Nanobody variants against a bacterial DUF1788 protein

The target is a bacterial DUF1788 domain-containing protein.

Target sequence: MSDWKRRLTQDLEPVLMADDPRPQISAYHDMPYAIFRYLPEHEFAVRQEVALLRTRLEQAGKRVTVISLARCLQEAFAREGLSMKRIMQAEKRTGTDRMVATVHGILSHRQPLDDLVAEHMPAEADPRRDVVFITRAGALFPFYRTSSLLEQLKGKVHVPSVLFYPGELDGAAGLRFMGVLDAEHNYRPKIF

Starting nanobody sequence: QVQLQESGGGLVQAGGSLRLSCTTSGFLFLIDSLSWFRQAPGEEREFVGAILLLEGGTDYADSVKGRFTISRDNAKNTFYLQMNSLKTEDTAVYYCAKGPGDYDVRLVSTMDYWGQGTQVTVSS

This is the structural model for those sequences.
């Protein structure tokens, strides 16, 4: 059994199966989320096992909501009246750096990504029944840092949530996110 | 419109190697996948492998795992299928295809755009 599969089924799954997963993934109610890290080359195998995990959780009475960050990106474009075709054409004409900056501005200011994620959270959420999977974090590269998303989601996520994160960190910010220790402000997601 | 063009097919002896290319024209794929499929005469199109355009993760059919490798050259808007240790049962028309990328990169029915295909023939 691979290391990531063991961590998914033996470490994360029992926590999510608990009557209330929150104490095992966060000390604070406004940050009830964990990170499941895996290497990018395992993306497709992880997707298969996460689908099976979803099925087992639902059979145990949990309601699993999946929020795709790739879909949230597409929704941000649609709300700006932008098609994926037009964005790709703009990259071809103006260059990647300008296109990346434009998309980052949309996701940061005009159609904030954290608000889009919050909109997809389950209605009438019950933290003892609801579990949220946030997927496709790699699709945000290079437009938006996942560390920024987790910071902006503070106070907007109210049910146990898992960010499935391909193991590409965004440099020093990613290290500070996971390596920062502050006894009073130790707001780290549990990393599985 | 997205246009996909395969190249690099040909005749090769069993045990040999071949590299196929899939060149995209027009638009860059930001959140999509690119899949390779193959079709032998009288058979259905069969999944070979896929790459996620942004994440870079790859997936392969069991029949080609360890022998085939998908890679990308961003500077050329080109994707490669490196085929090593070829067998006669690898003989087929190979297609690259593009779909939405969220689910089921292995399914023919989810692909939006297809290339014209390139013939690979592996002789014994």

All structures and binding effects described here are computed predictions rather than measurements.

1. Q: The starting binder, the first baseline, has no reliable pose from which to read contacts. What happens when its Leu30 to Ile (CDR1) and Leu54 to Met (CDR2) mutations are combined? A: Predicted binding is about the same, and the baseline stays. The pose remains uncertain, so contacts offer no explanation.

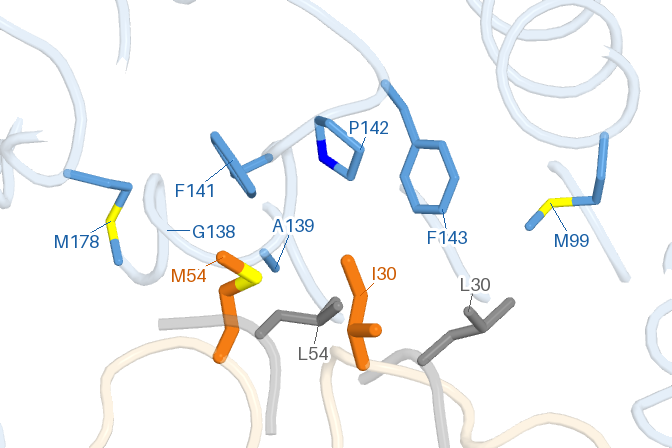
Leu30 to Ile and Leu54 to Met, with old side chains gray, new ones orange, and target residues including Ala139 and Phe141 blue. Only one of the repeated predictions is pictured each time, with dashes for its possible hydrogen bonds; some don't hold up in repeat predictions, and the text doesn't count them.

2. Q: Still without contacts to go on, how does the binder respond to Leu52 to Ile plus Glu55 to Asp in CDR2? A: The pair is disfavored by the calculation and dropped. This mutant cannot be placed reliably either, leaving the cause open.

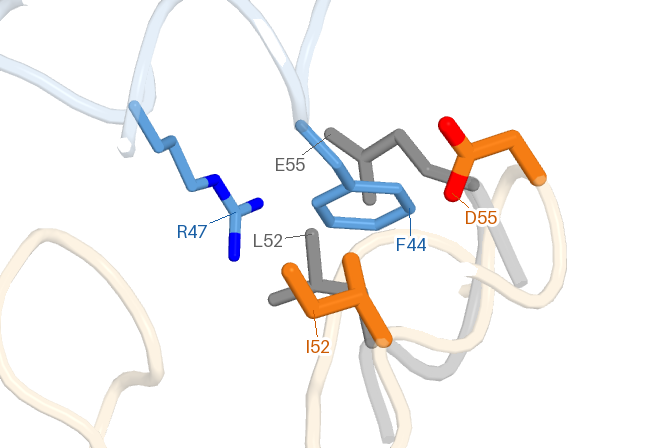
Leu52 to Ile and Glu55 to Asp, in an overlay with target Phe44 and Arg47.

3. Q: Binder Pro100, in CDR3, likewise has no assignable partner. What does Pro100 to Asp do? A: It gives a better predicted binder, which becomes the baseline. A defined pose appears, with Asp100 forming a salt bridge to target Arg71. The charge pairing probably helps, and removing proline may also free the loop's backbone.

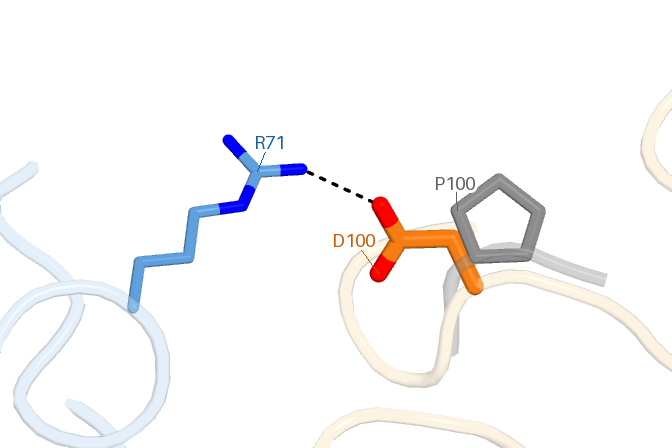
Pro100 to Asp, in an overlay with target Arg71.

4. Q: Binder Asp102, in CDR3, hydrogen-bonds to target Ser68, rests against Arg71 and forms salt bridges with Arg71 and Arg136. How does Asp102 to Ile fare? A: It underperforms severely in silico and is discarded. The pose becomes uncertain, plausibly because a hydrocarbon side chain can neither accept a hydrogen bond nor balance the arginines' charge.

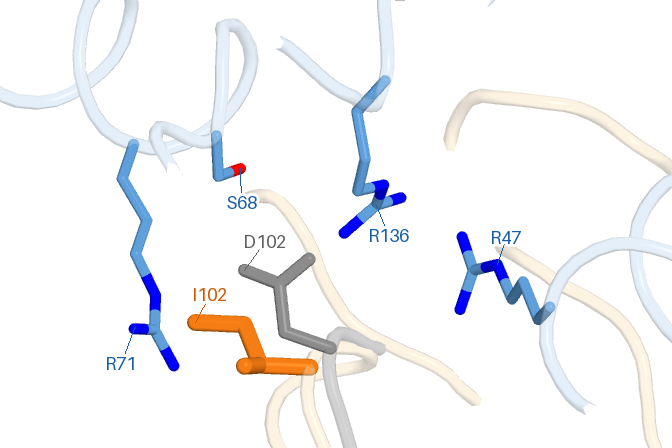
Asp102 to Ile, in an overlay with target Ser68, Arg71 and Arg136.

5. Q: In CDR1, binder Phe27 lies against target Met84 and Lys85. Binder Ile31 touches target Ala70 and Gln74 and makes a backbone hydrogen bond to Arg136. What follows from Phe27 to Tyr with Ile31 to Val? A: The calculation strongly favors the pair, and both enter the baseline. The pose shifts, leaving Tyr27 without a lasting contact. Val31 meets target Arg71 and Gln74, with backbone hydrogen bonds to Gln74 and Arg136. Binder Leu30 gains packing against target Leu73 and Gln74 and a backbone bond to Gln74, while binder Leu52 and Glu55 lose their contacts with target Arg47. CDR1 may now sit better against the helix, though neither mutation can be credited alone.

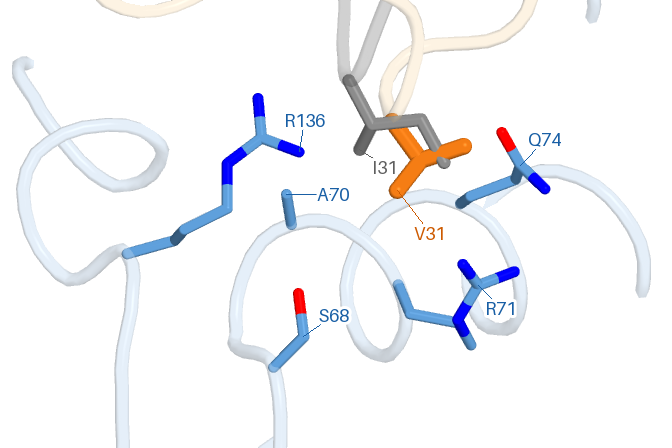
Ile31 to Val, with target Ala70, Arg71, Gln74 and Arg136.

6. Q: Binder Phe29, in CDR1, leans on target Gln74. What is the effect of Phe29 to Asn? A: It is expected to enhance affinity and joins the baseline. Asn29 also touches Gln74, so the contacts do not explain the gain, although a small amide may suit this polar neighbor better than an aromatic ring.

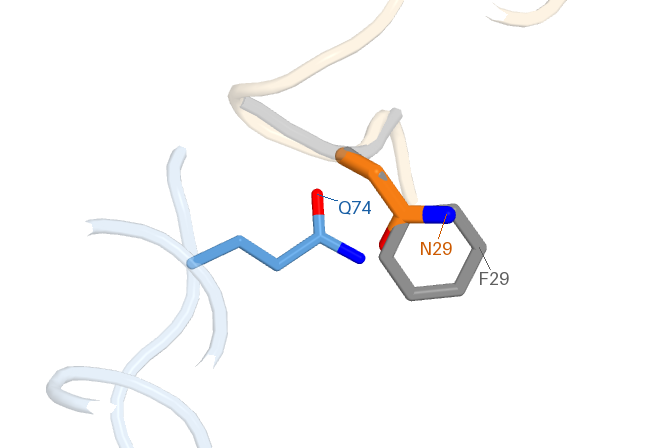
Phe29 to Asn, with target Gln74.

7. Q: Binder Leu30 nestles among target Leu73, Gln74, Phe77 and Met84, its backbone hydrogen-bonded to Gln74. How does Leu30 to Met compare? A: The calculation finds little difference, so leucine stays. Methionine keeps the same contacts, suggesting that this largely hydrophobic patch accepts another nonpolar chain of similar size.

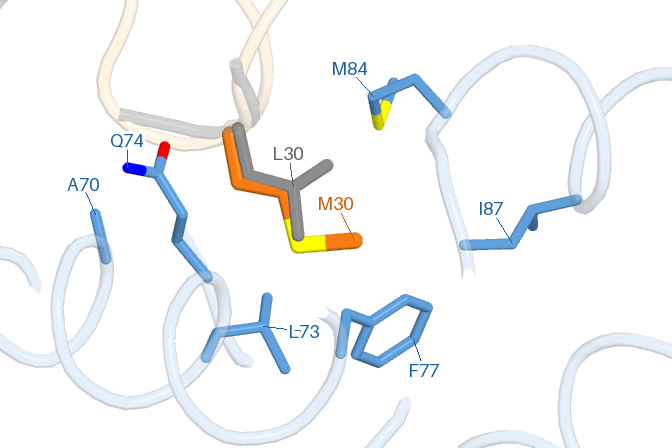
Leu30 to Met, with target Leu73, Gln74, Phe77 and Met84.

8. Q: Binder Val31 now touches target Arg71 and has a backbone bond to Arg136, while binder Tyr103, in CDR3, only grazes target Arg47. What comes of Val31 to Ile with Tyr103 to Glu? A: The mutant is a poorer predicted binder and is set aside. Ile31 adds packing and a backbone bond to target Gln74, and Glu103 makes a backbone bond to target Arg47. These added contacts do not account for the decline, and either mutation could be responsible.

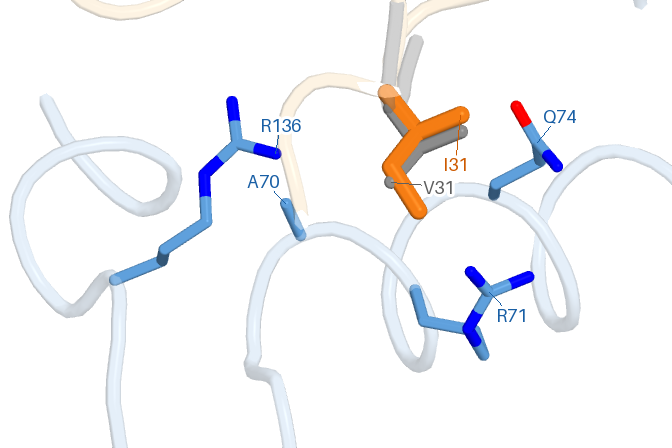
Val31 to Ile, with target Arg71, Gln74 and Arg136.

9. Q: Binder Asp59, in CDR2, sits against target Phe44. What does Asp59 to Thr bring? A: Expected affinity is essentially unchanged, and the baseline holds. Thr59 also meets Phe44, so this contact apparently needs no negative charge.

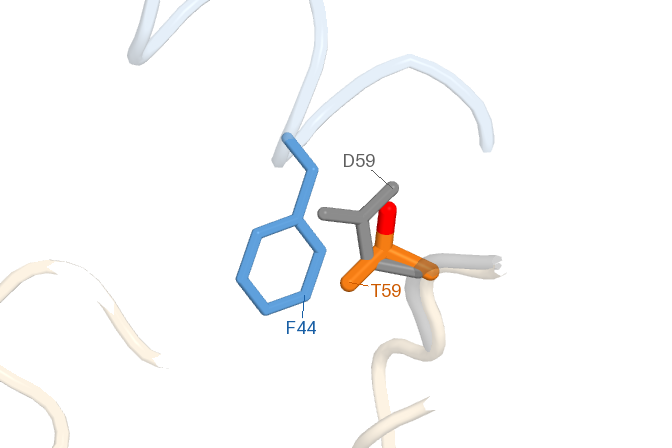
Asp59 to Thr, with target Phe44.

10. Q: Binder Gly101, in CDR3, makes a backbone hydrogen bond to target Arg47. What happens with Gly101 to Ser? A: It is expected to reduce affinity, so glycine remains. Ser101 keeps that bond and adds hydrogen bonds to target Arg136, and binder Leu54 reaches target Ala70 and Leu73. However, binder Val31 loses its backbone bond to Arg136, so serine may be competing with CDR1 for that arginine.

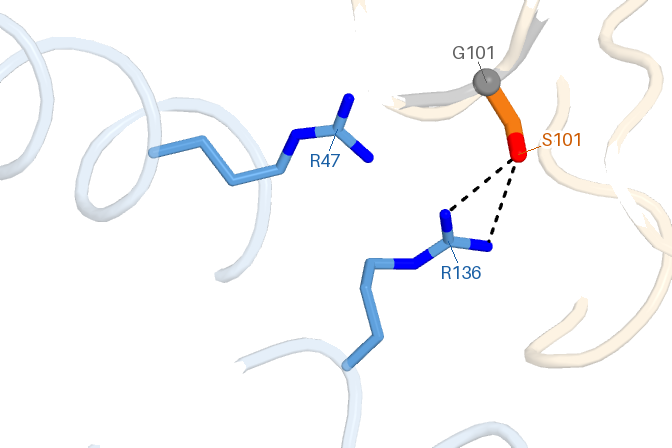
Gly101 to Ser, with target Arg47 and Arg136.

11. Q: Binder Glu55 forms a salt bridge with target Arg136, touches Gly138 and Ala139, and lies near the similarly charged Glu43. Binder Asp59 contacts target Phe44. How do Glu55 to Tyr and Asp59 to Gly fare together? A: They are heavily disfavored by the calculation, and neither is kept. Tyr55 rests on target Gly138 and Phe141 with no salt bridge, Gly59 scarcely reaches Phe44, and binder Val31 loses its bond to Arg136. These losses seem to outweigh new packing by binder Ala50, Leu54 and Arg106, though the mutations' effects cannot be separated.

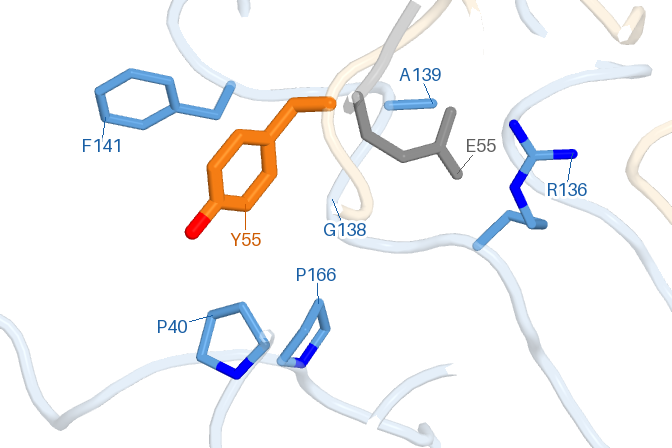
Glu55 to Tyr, with target Arg136, Gly138, Ala139 and Phe141.

12. Q: Binder Val31 contacts target Arg71 and Arg136, and binder Leu52 lies against target Phe44. What results from Val31 to Ile with Leu52 to Ile? A: This is a much poorer predicted binder, and the baseline stands. Ile31 again adds contacts with target Gln74, Ile52 retains Phe44, and binder Tyr27 picks up target Lys85. The contacts leave the drop unexplained; isoleucine's shape may fit awkwardly at either position.

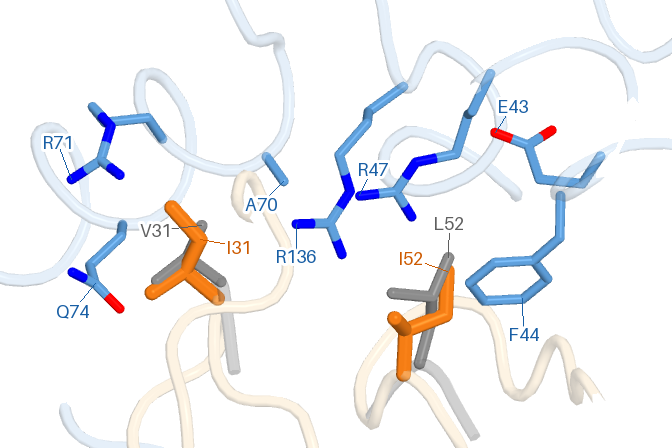
Val31 to Ile and Leu52 to Ile, with target Phe44, Arg71, Gln74 and Arg136.

13. Q: Binder Asp102 still engages target Ser68, Arg71 and Arg136. What does Asp102 to Ser do? A: Expected affinity falls sharply, so aspartate stays. No dependable pose remains. Since polar serine and nonpolar isoleucine both fare badly, the negative charge is probably what matters beside these arginines.

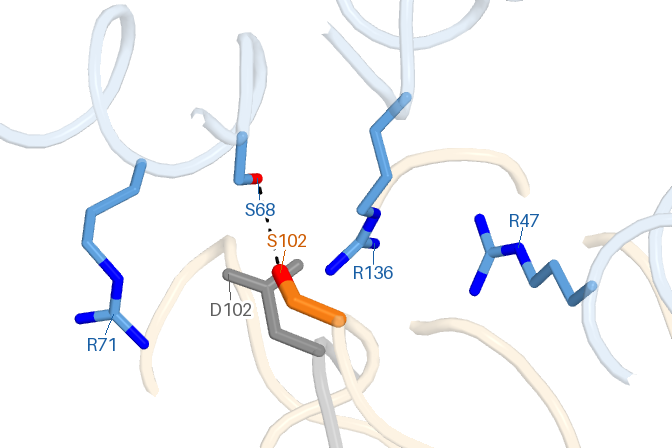
Asp102 to Ser, with target Ser68, Arg71 and Arg136.

14. Q: Binder Leu30 contacts target Leu73, Gln74, Phe77 and Met84, while binder Asp100 pairs with target Arg71. What about Leu30 to Phe with Asp100 to Gly? A: The mutant underperforms by a wide margin in silico and is dropped. In a shifted pose, Phe30 touches only Met84 and Gly100 has no stable partner. An oversized ring, the missing salt bridge or both could be the cause.

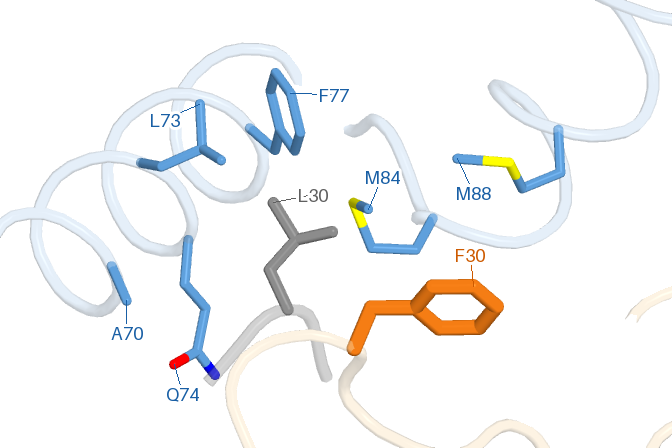
Leu30 to Phe, with target Leu73, Gln74, Phe77 and Met84.

15. Q: With binder Leu30 on that same helical patch, how does Leu30 to Ile perform alone? A: It is roughly level with the baseline in silico and is not adopted. Ile30 preserves leucine's contacts, and binder Leu54 gains one with target Met84. As with methionine, a medium-sized hydrophobic chain appears sufficient.

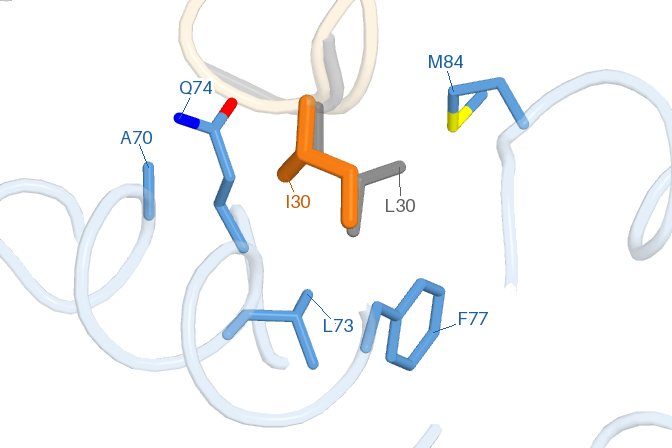
Leu30 to Ile, with target Leu73, Gln74, Phe77 and Met84.

16. Q: Binder Tyr103 brushes target Arg47. What is the effect of Tyr103 to Asn? A: The calculation has no clear preference, and tyrosine remains. Asn103 makes a backbone hydrogen bond to Arg47, and the aromatic ring seems to contribute little.

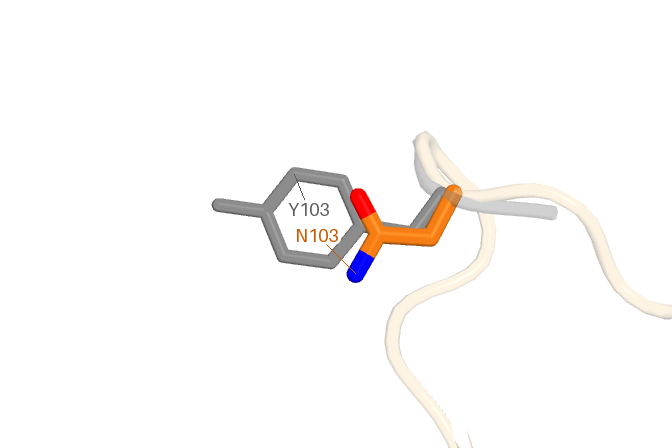
Tyr103 to Asn, with no target residue near enough to be drawn.

17. Q: Binder Val105, in CDR3, rests against target Phe44. How does Val105 to Tyr compare? A: It is expected to reduce affinity greatly, so valine is kept. Tyr105 still meets Phe44 and binder Arg106 gains contact with target Gln48, but binder Glu55 loses its packing against target Gly138. The larger side chain may push neighboring parts of the interface out of place.

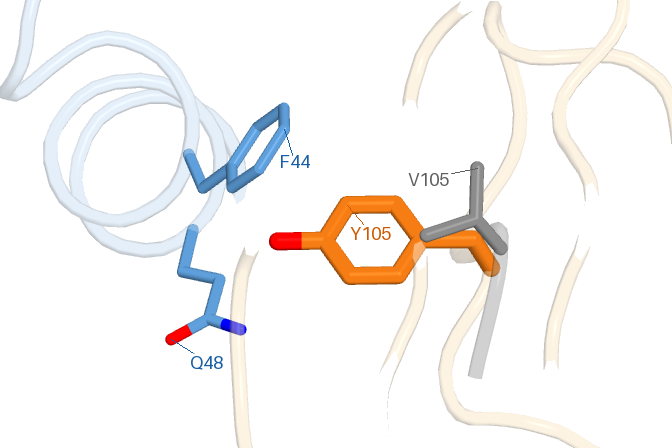
Val105 to Tyr, with target Phe44 and Gln48.

The best design of the series carries Phe27 to Tyr, Phe29 to Asn, Ile31 to Val and Pro100 to Asp. It far outperforms the start in silico, and its interface is predicted with confidence.

Final sequence: QVQLQESGGGLVQAGGSLRLSCTTSGYLNLVDSLSWFRQAPGEEREFVGAILLLEGGTDYADSVKGRFTISRDNAKNTFYLQMNSLKTEDTAVYYCAKGDGDYDVRLVSTMDYWGQGTQVTVSS

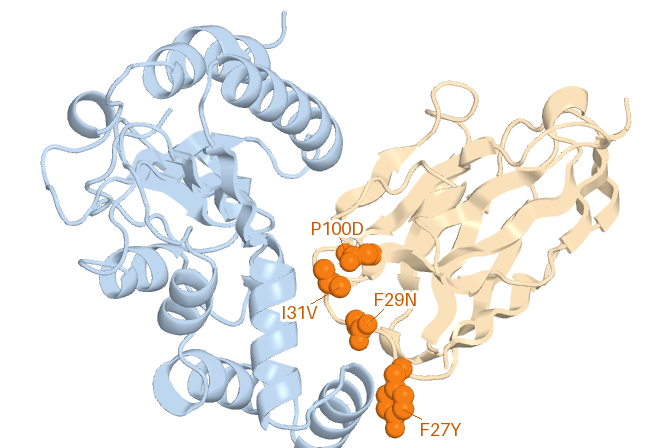
The final complex, with the target pale blue, the binder pale orange, and side chains that differ from the start as orange spheres.

The predictions favor acidic binder residues facing target Arg71 and Arg136. Asp102 has the clearest support, followed by Asp100; Glu55 fits the pattern but is only changed alongside other mutations. They also favor a medium-sized hydrophobic residue at binder position 30, whether Leu, Met or Ile, against target Leu73, Phe77 and Met84. Beside it, Asn is preferred to Phe at 29, while the case for Val31 rests on paired mutations.

Around target Phe44 and Arg47, the favored binder keeps Leu52, a compact Val105 and Gly101, while tolerating Thr at 59 and Asn at 103. The predictions argue against removing the charge at 102, adding a side chain at 101 or placing a bulky ring at 105. Less certainly, they discourage Phe30, Ile31 and Ile52. Extra contacts alone do not make a better predicted binder, particularly when they displace existing bonds to target Arg136.